Reshaping a nanobody interface on a Bacteroidaceae cupin

The nanobody covers a patch of a cupin domain-containing protein from Bacteroidaceae where strands meet loops. This surface offers a group of histidines near a glutamate and a lysine, a hydrophobic area of leucine, isoleucine and alanine, and loops with backbone groups available for hydrogen bonding. All structures and binding effects described here are computed, and none has been measured in a laboratory.

Target sequence: MEQKDHAYHKKNIKKLPIIITTHGIGEKRVLLNSQETSTPLTQIAVTRLKAGEAAEEHLHPTMEEFFLFQKGDASMTVGKEQITCSSGDFISIPANTLHSLKAITDIEIITIGCAIH

Starting nanobody: EVQLVESGGGVVQPGRSLRLSCAASGFTLRYFSMHWVRQAPGKGLEWIGNIFGSRIADYNPSLKSLVTISRDDSTNTLYLQMNSLRAEDTAIYYCARDDGPEFDAGYMEYFDSWGKGTLVTVSS

This is the structural model for those sequences.
Amino acid sequence: MEQKDHAYHKKNIKKLPIIITTHGIGEKRVLLNSQETSTPLTQIAVTRLKAGEAAEEHLHPTMEEFFLFQKGDASMTVGKEQITCSSGDFISIPANTLHSLKAITDIEIITIGCAIH
Amino acid sequence: EVQLVESGGGVVQPGRSLRLSCAASGFTLRYFSMHWVRQAPGKGLEWIGNIFGSRIADYNPSLKSLVTISRDDSTNTLYLQMNSLRAEDTAIYYCARDDGPEFDAGYMEYFDSWGKGTLVTVSS
């Protein structure tokens, strides 16, 4: 299989497949995965959760994560701090930082991961 | 240092059960999605299932009736219970830590730590 250099990559969210998660929670459309870039970016995706869906408390030793909330309301716990997130909010989570996320309404987030090494 | 050490493999007869262990050190298991993966001779990697936080484990549909994944947080140990073993279950069994993005499908490209594996041989 030949690899070709491209001057750019173009994708349309409406044409991307919905990724079924390991626990059947949430819907994700991946714009960029780690194999499509030479940068430390691990993923750029559009992630949707229905009201009441949640990411349980966890952390990422190898990456920072970024959440840009597009629609809806959510609650995040970051370390010991609980914050409310709404449309337009941007949250950055350093590596090794415990966090959780719960959808209060249906939400849509642009989620970005970037490796720290 | 992050380490994962599988144990409990060996030679077993068909129809028997076997429980594999994965002892984790250097991190707390319950904060990660933890996976079991196997590789039969001459085959690719086959995902068995995962467990994360307080959630019920999720499984490869083709194996769901044959396996159970559990975790003991007091010993930081992951388990794989396999029942009614068959010759096709002969494989090296690995545990792996998933450090992938939120709400991912468990893509192995994001598994950042793997054990060395434990061999299970099912033969009469």

Residues are numbered sequentially along each chain, not by an antibody scheme, and belong to the nanobody unless identified as the target's. At the start, CDR1 lies against target E57, L59, P61 and L98, CDR2 meets target T22, H23, E56 and H58, and CDR3 reaches across the strands and neighbouring loops. Each variant is made from, and compared with, the best design so far, called the reference.

The first variant carries D99S, and predicted binding is weaker. In the reference, D99 of CDR3 rests against target P61 and hydrogen bonds to target H60 and T62, including the threonine's backbone. Serine is shorter and uncharged, so it probably cannot sustain this network, although the variant cannot be placed reliably enough to tell.

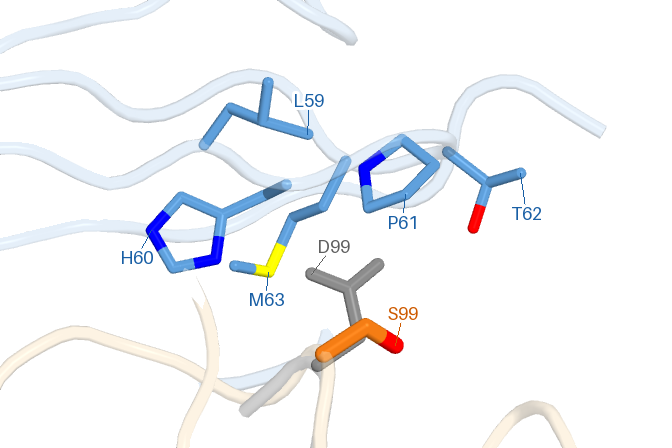
D99S beside target H60, P61 and T62, with the old side chain in gray, the new one in orange and target residues in blue. Each close-up shows one of several predicted models, with close polar atoms joined by dashes; a bond that most other predictions lack is treated as absent in the text.

E102V is predicted to be damaging. This CDR3 glutamate hydrogen bonds to target H58 and H99 and lies against target F67, while its backbone bonds to target K28 and E65. The new binding geometry is uncertain, but losing the histidine bonds plausibly costs more than is gained by removing a negative charge near target E65.

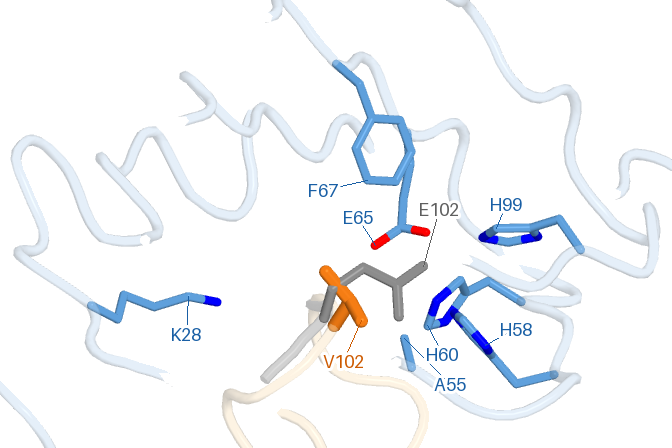
E102V among target K28, H58, E65, F67 and H99.

With F52L+S54N+R55H+D99W, predicted binding is weaker. In CDR2 of the reference, F52 touches target H58, S54 hydrogen bonds to target E56, and R55 touches target H23. No dependable arrangement emerges for the variant. A bulky tryptophan in the polar site of D99 is a likely problem, but its effect cannot be separated from the others.

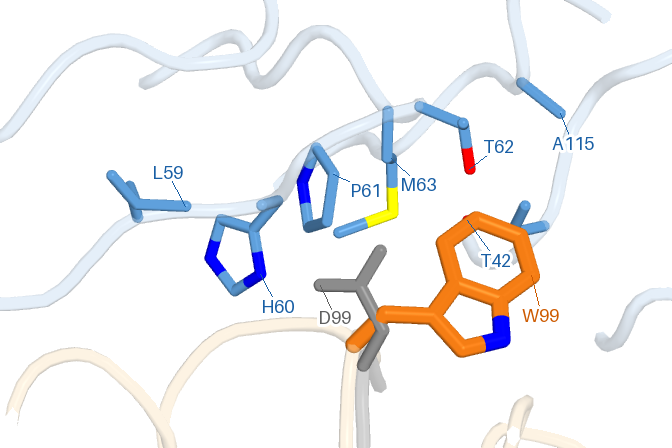
D99W near target H60, P61, T62 and M63.

R55M is predicted to be tolerated, and the reference stays unchanged. Arginine leans on target H23, whereas methionine finds no lasting partner. Neither that contact nor the positive charge appears to contribute much here.

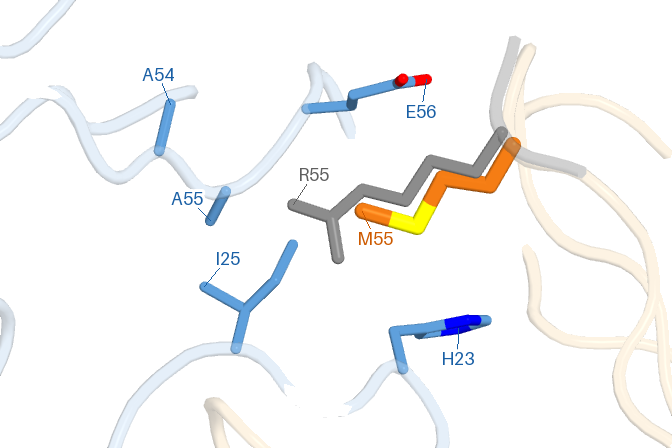
R55M near target H23, I25 and E56.

Predicted binding weakens with F103P. The phenylalanine ring occupies the largely hydrophobic area formed by target I25, T47, L49, A54, A55 and L101. Where the variant would sit is unclear, but proline probably leaves much of this surface uncovered and may also bend CDR3.

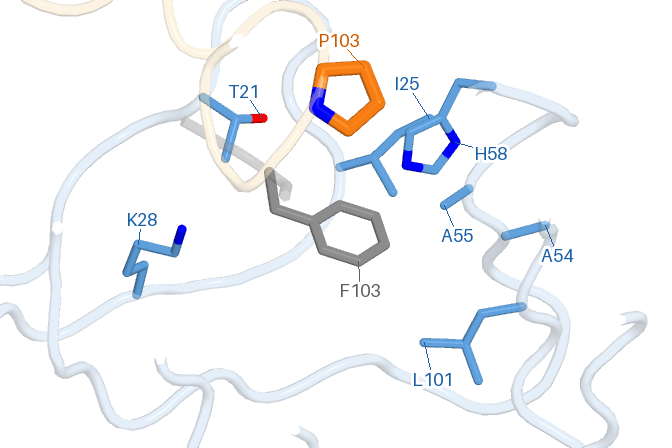
F103P, laid onto the reference pose, with target I25, A54, A55 and L101.

G53P+D99A gives weaker predicted binding. G53 only grazes target E56, though proline could restrict the CDR2 backbone there. Alanine cannot make the side-chain bonds of D99 to target H60 and T62. Either substitution may be responsible, and the modelled complex is too uncertain to show new contacts.

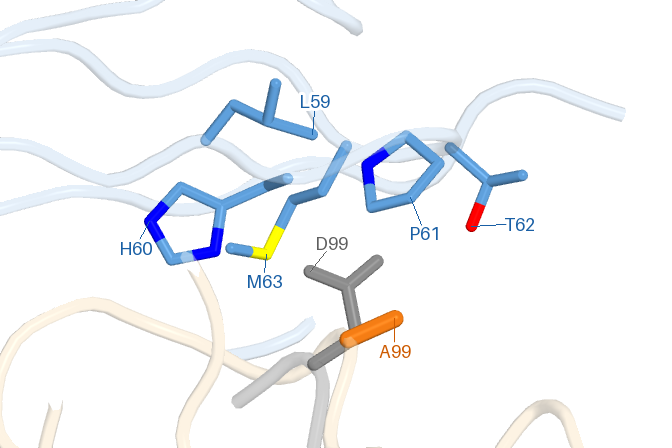
D99A beside target H60, P61 and T62.

D104T is predicted to be advantageous, and this variant becomes the reference. Aspartate makes a backbone bond to target T22, whereas threonine hydrogen bonds to target K28 and Q43. A small neutral hydroxyl seems to suit these partners, and it reduces the negative charge of the acidic CDR3. Elsewhere, N50 gains a bond to target T22 and R55 reaches target I25, while E109 loses its bond to target Q35.

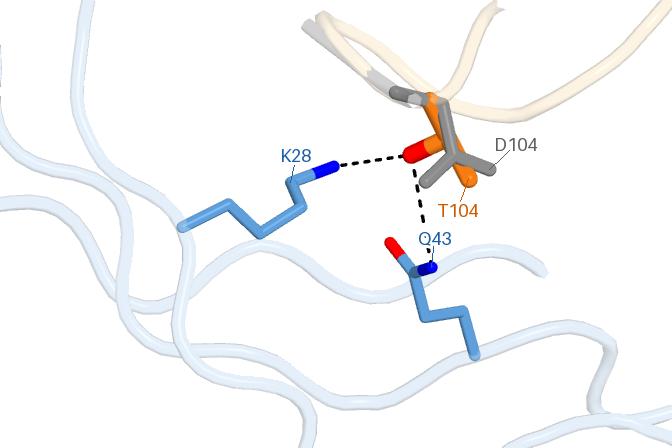
D104T with target K28 and Q43.

For D58E+G100M, predicted binding is weaker. In CDR2, the longer E58 keeps a bond to the backbone of target H23 but no longer rests on target T22. In CDR3, M100 lacks the backbone bond that glycine makes to target H60 and offers only glancing contacts in return. N50 and E109 also lose contacts, suggesting a wider shift that either substitution could cause.

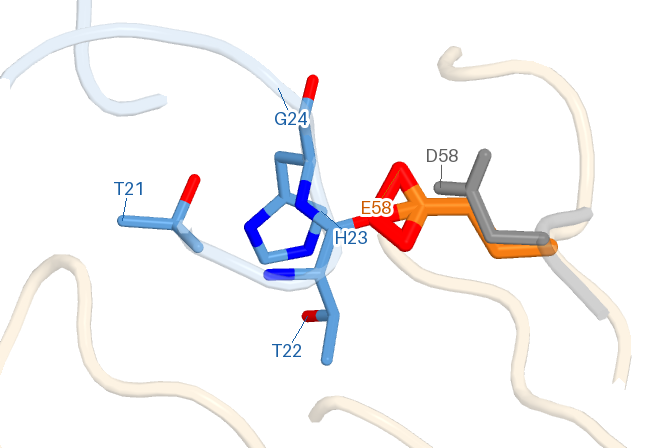
D58E beside target T21, T22, H23 and G24.

F52Y+R55Y+R97Q+D112E is predicted to be damaging. Position 52 trades target H58 for H23, and Y55 holds none of the arginine's contacts with target H23, I25, A54 and E56. In CDR3, Q97 loses a faint contact with target P61, and E112 only brushes target T62. D99 also loses part of its network. These losses may add up, but no single substitution can be blamed.

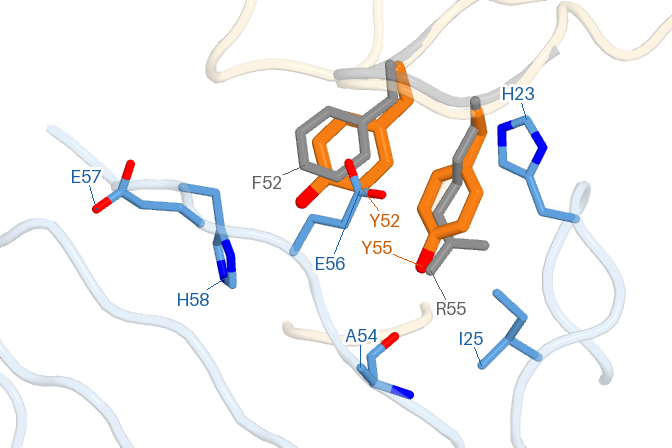
F52Y+R55Y near target H23, I25, E56 and H58.

P101V is predicted to be severely damaging. Valine touches target Q43 and M63 just as proline does, so the local contacts do not explain the result. Proline may hold CDR3 in a suitable shape, which would fit more distant changes such as D112 leaving target T62.

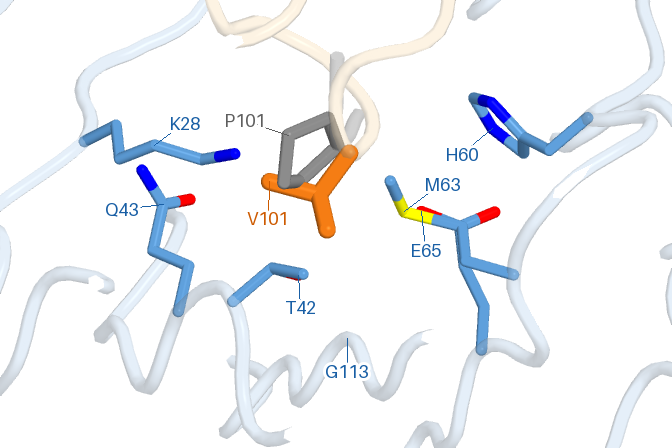
P101V with target Q43, H60 and M63.

Predicted binding is much weaker with S54F+D99Y+Y107R+D112Y. Large rings replace three small polar side chains that meet target E56, H60 and T62, and arginine replaces a CDR3 tyrosine resting on target I19. Crowding and lost hydrogen bonds are plausible causes, though the variant has no trustworthy placement to confirm them.

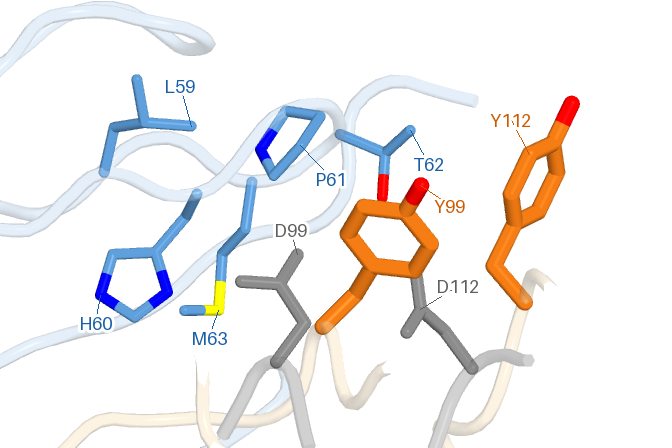
D99Y+D112Y beside target H60, P61 and T62.

F52Q+S54R+T104Q+Y107V weakens predicted binding. Q52 only skims target H58, and R54 keeps the backbone bond to target E56 but not the side-chain bond, despite its complementary charge. Q104 fails to reproduce the threonine's bonds to target K28 and Q43, and the shorter V107 leaves target I19. Size may matter as much as polarity at these sites, although the effects are not separable.

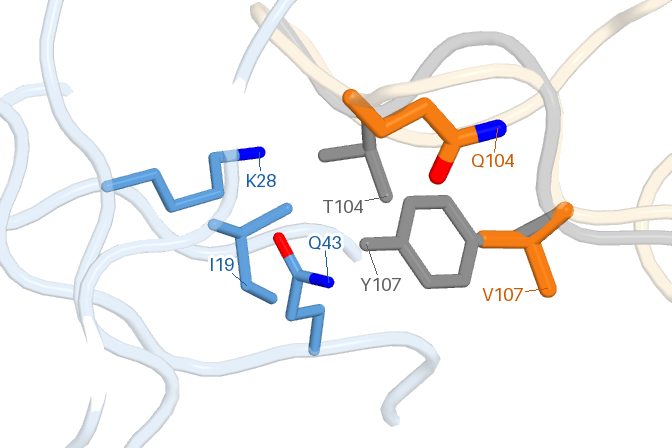
T104Q+Y107V with target I19, K28 and Q43.

Y31G+R55Y leaves predicted binding about the same, and the reference is kept. Removing the CDR1 tyrosine gives up contacts with target E57 and L98. This time Y55 retains the arginine's contacts with target H23, I25, A54 and E56, so its placement seems to depend on the accompanying substitutions. The ring at 31 may be dispensable, or the two changes may offset each other.

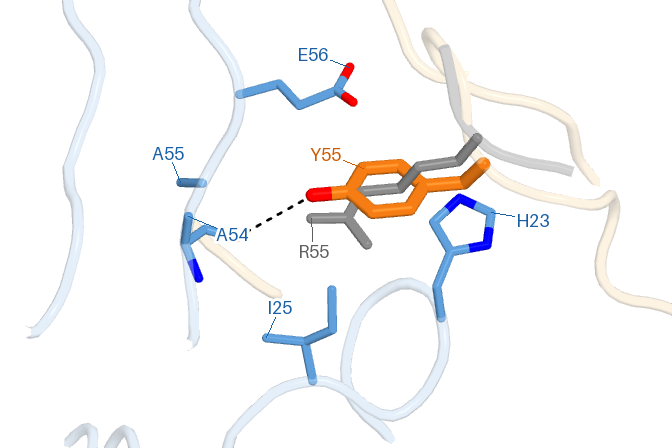
R55Y near target H23, I25, A54 and E56.

With D99H, predicted binding is far weaker. Histidine still lies against target H60, P61 and T62 and keeps the bond to the threonine's backbone, but the bonds to the side chains of target H60 and T62 disappear. Filling this site is apparently not enough, and a need for the carboxylate would fit every replacement tried here.

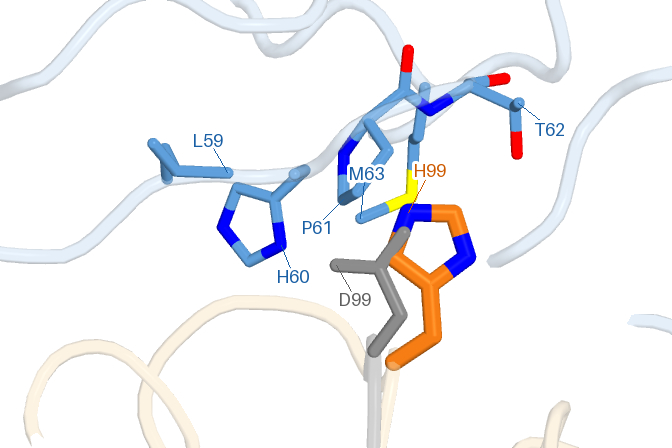
D99H beside target H60, P61 and T62.

F32L+A105S gives stronger predicted binding, and both substitutions enter the reference. In CDR1, leucine covers target L59 and P61 as phenylalanine does. In CDR3, where alanine has no regular partner, S105 settles against target T22 and bonds to it through its own backbone. Y31 also gains a backbone bond to target L59, and R97 closes on target P61. The benefit could come from either loop.

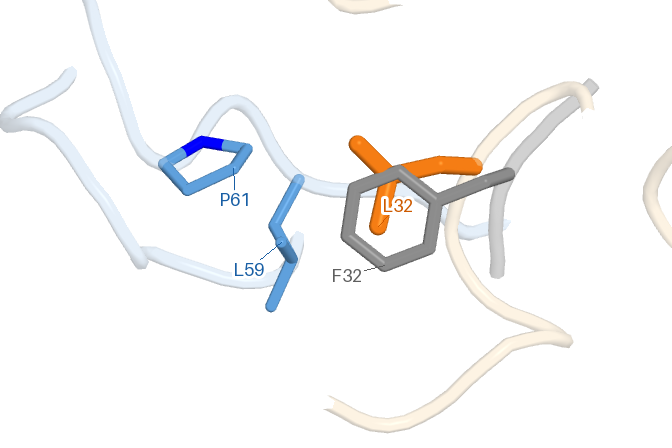
F32L against target L59 and P61.

L29F+N50D+F52M+D58N is predicted to be advantageous and becomes the reference. Position 29 in CDR1 stays clear of the target. In CDR2, D50 hydrogen bonds to target T22 and H23, where N50 in the preceding reference has no stable contact. Position 52 moves from target T22 and H58 to H23 and E56, and N58 exchanges a bond to target H23 for one to the backbone of T22. A closer polar fit to this target loop may explain the gain, but the credit belongs to the set.

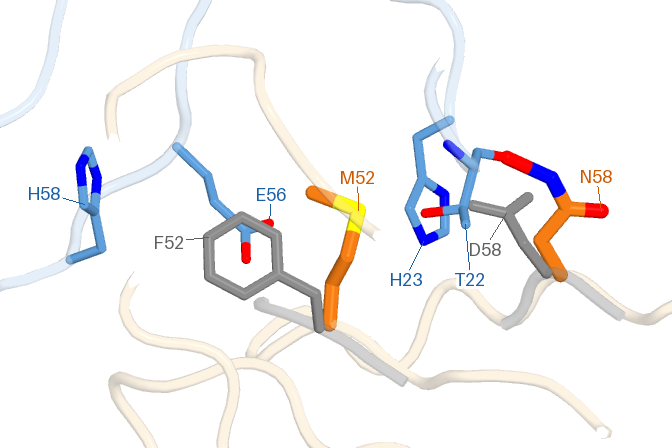
F52M+D58N with target T22, H23, E56 and H58.

Predicted binding falls sharply with D50T+Y110S. T50 only grazes target T22, giving up the aspartate's bonds to target T22 and H23. In CDR3, Y110 lies on target S34 and T42 and bonds to the backbone of the latter, while the much shorter serine holds neither. T104 and S105 each lose a bond too. Either substitution, or both, may loosen the interface.

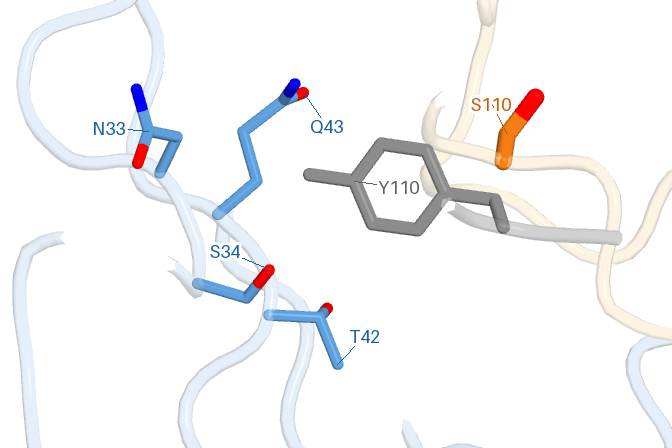
Y110S near target N33, S34, T42 and Q43.

The best design overall carries L29F+F32L+N50D+F52M+D58N+D104T+A105S. Its predicted binding is much stronger than that of the starting nanobody, and its interface is modelled with confidence.

Final nanobody: EVQLVESGGGVVQPGRSLRLSCAASGFTFRYLSMHWVRQAPGKGLEWIGDIMGSRIANYNPSLKSLVTISRDDSTNTLYLQMNSLRAEDTAIYYCARDDGPEFTSGYMEYFDSWGKGTLVTVSS

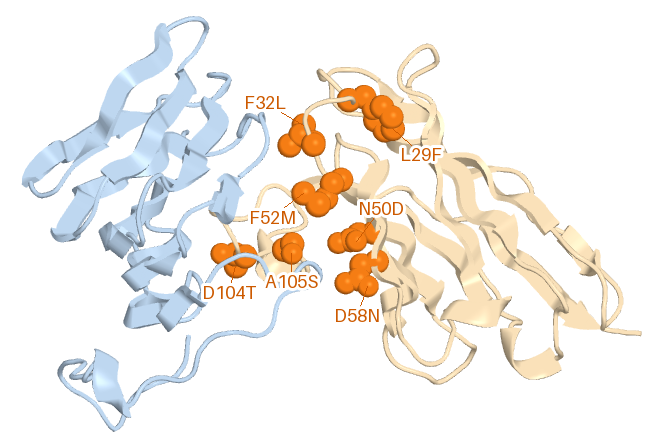
The final complex, with the target in pale blue, the nanobody in pale orange and side chains that differ from the start as orange spheres.

Against this target, the predictions favor an interface carried by the middle of CDR3. They favor aspartate at 99 for target H60 and T62, proline at 101, glutamate at 102 for target H58, H60 and H99, and a large hydrophobic ring at 103 for the area around target I25, L49 and L101. At 104, a small neutral threonine suits target K28 and Q43 better than aspartate.

Support for the surrounding positions comes from combined substitutions and is less certain. The predictions favor compact polar residues at 50, 58 and 105 facing target T22 and H23, serine at 54 for target E56, glycine at 100, leucine at 32, methionine at 52, and tyrosines at 107 and 110 long enough to reach target I19 and T42. Position 55, and perhaps 31, has room for variation. The changes to avoid are removing the carboxylates at 99 or 102, replacing the proline at 101, putting proline at 103, and forcing bulky side chains into sites where short polar ones already make hydrogen bonds.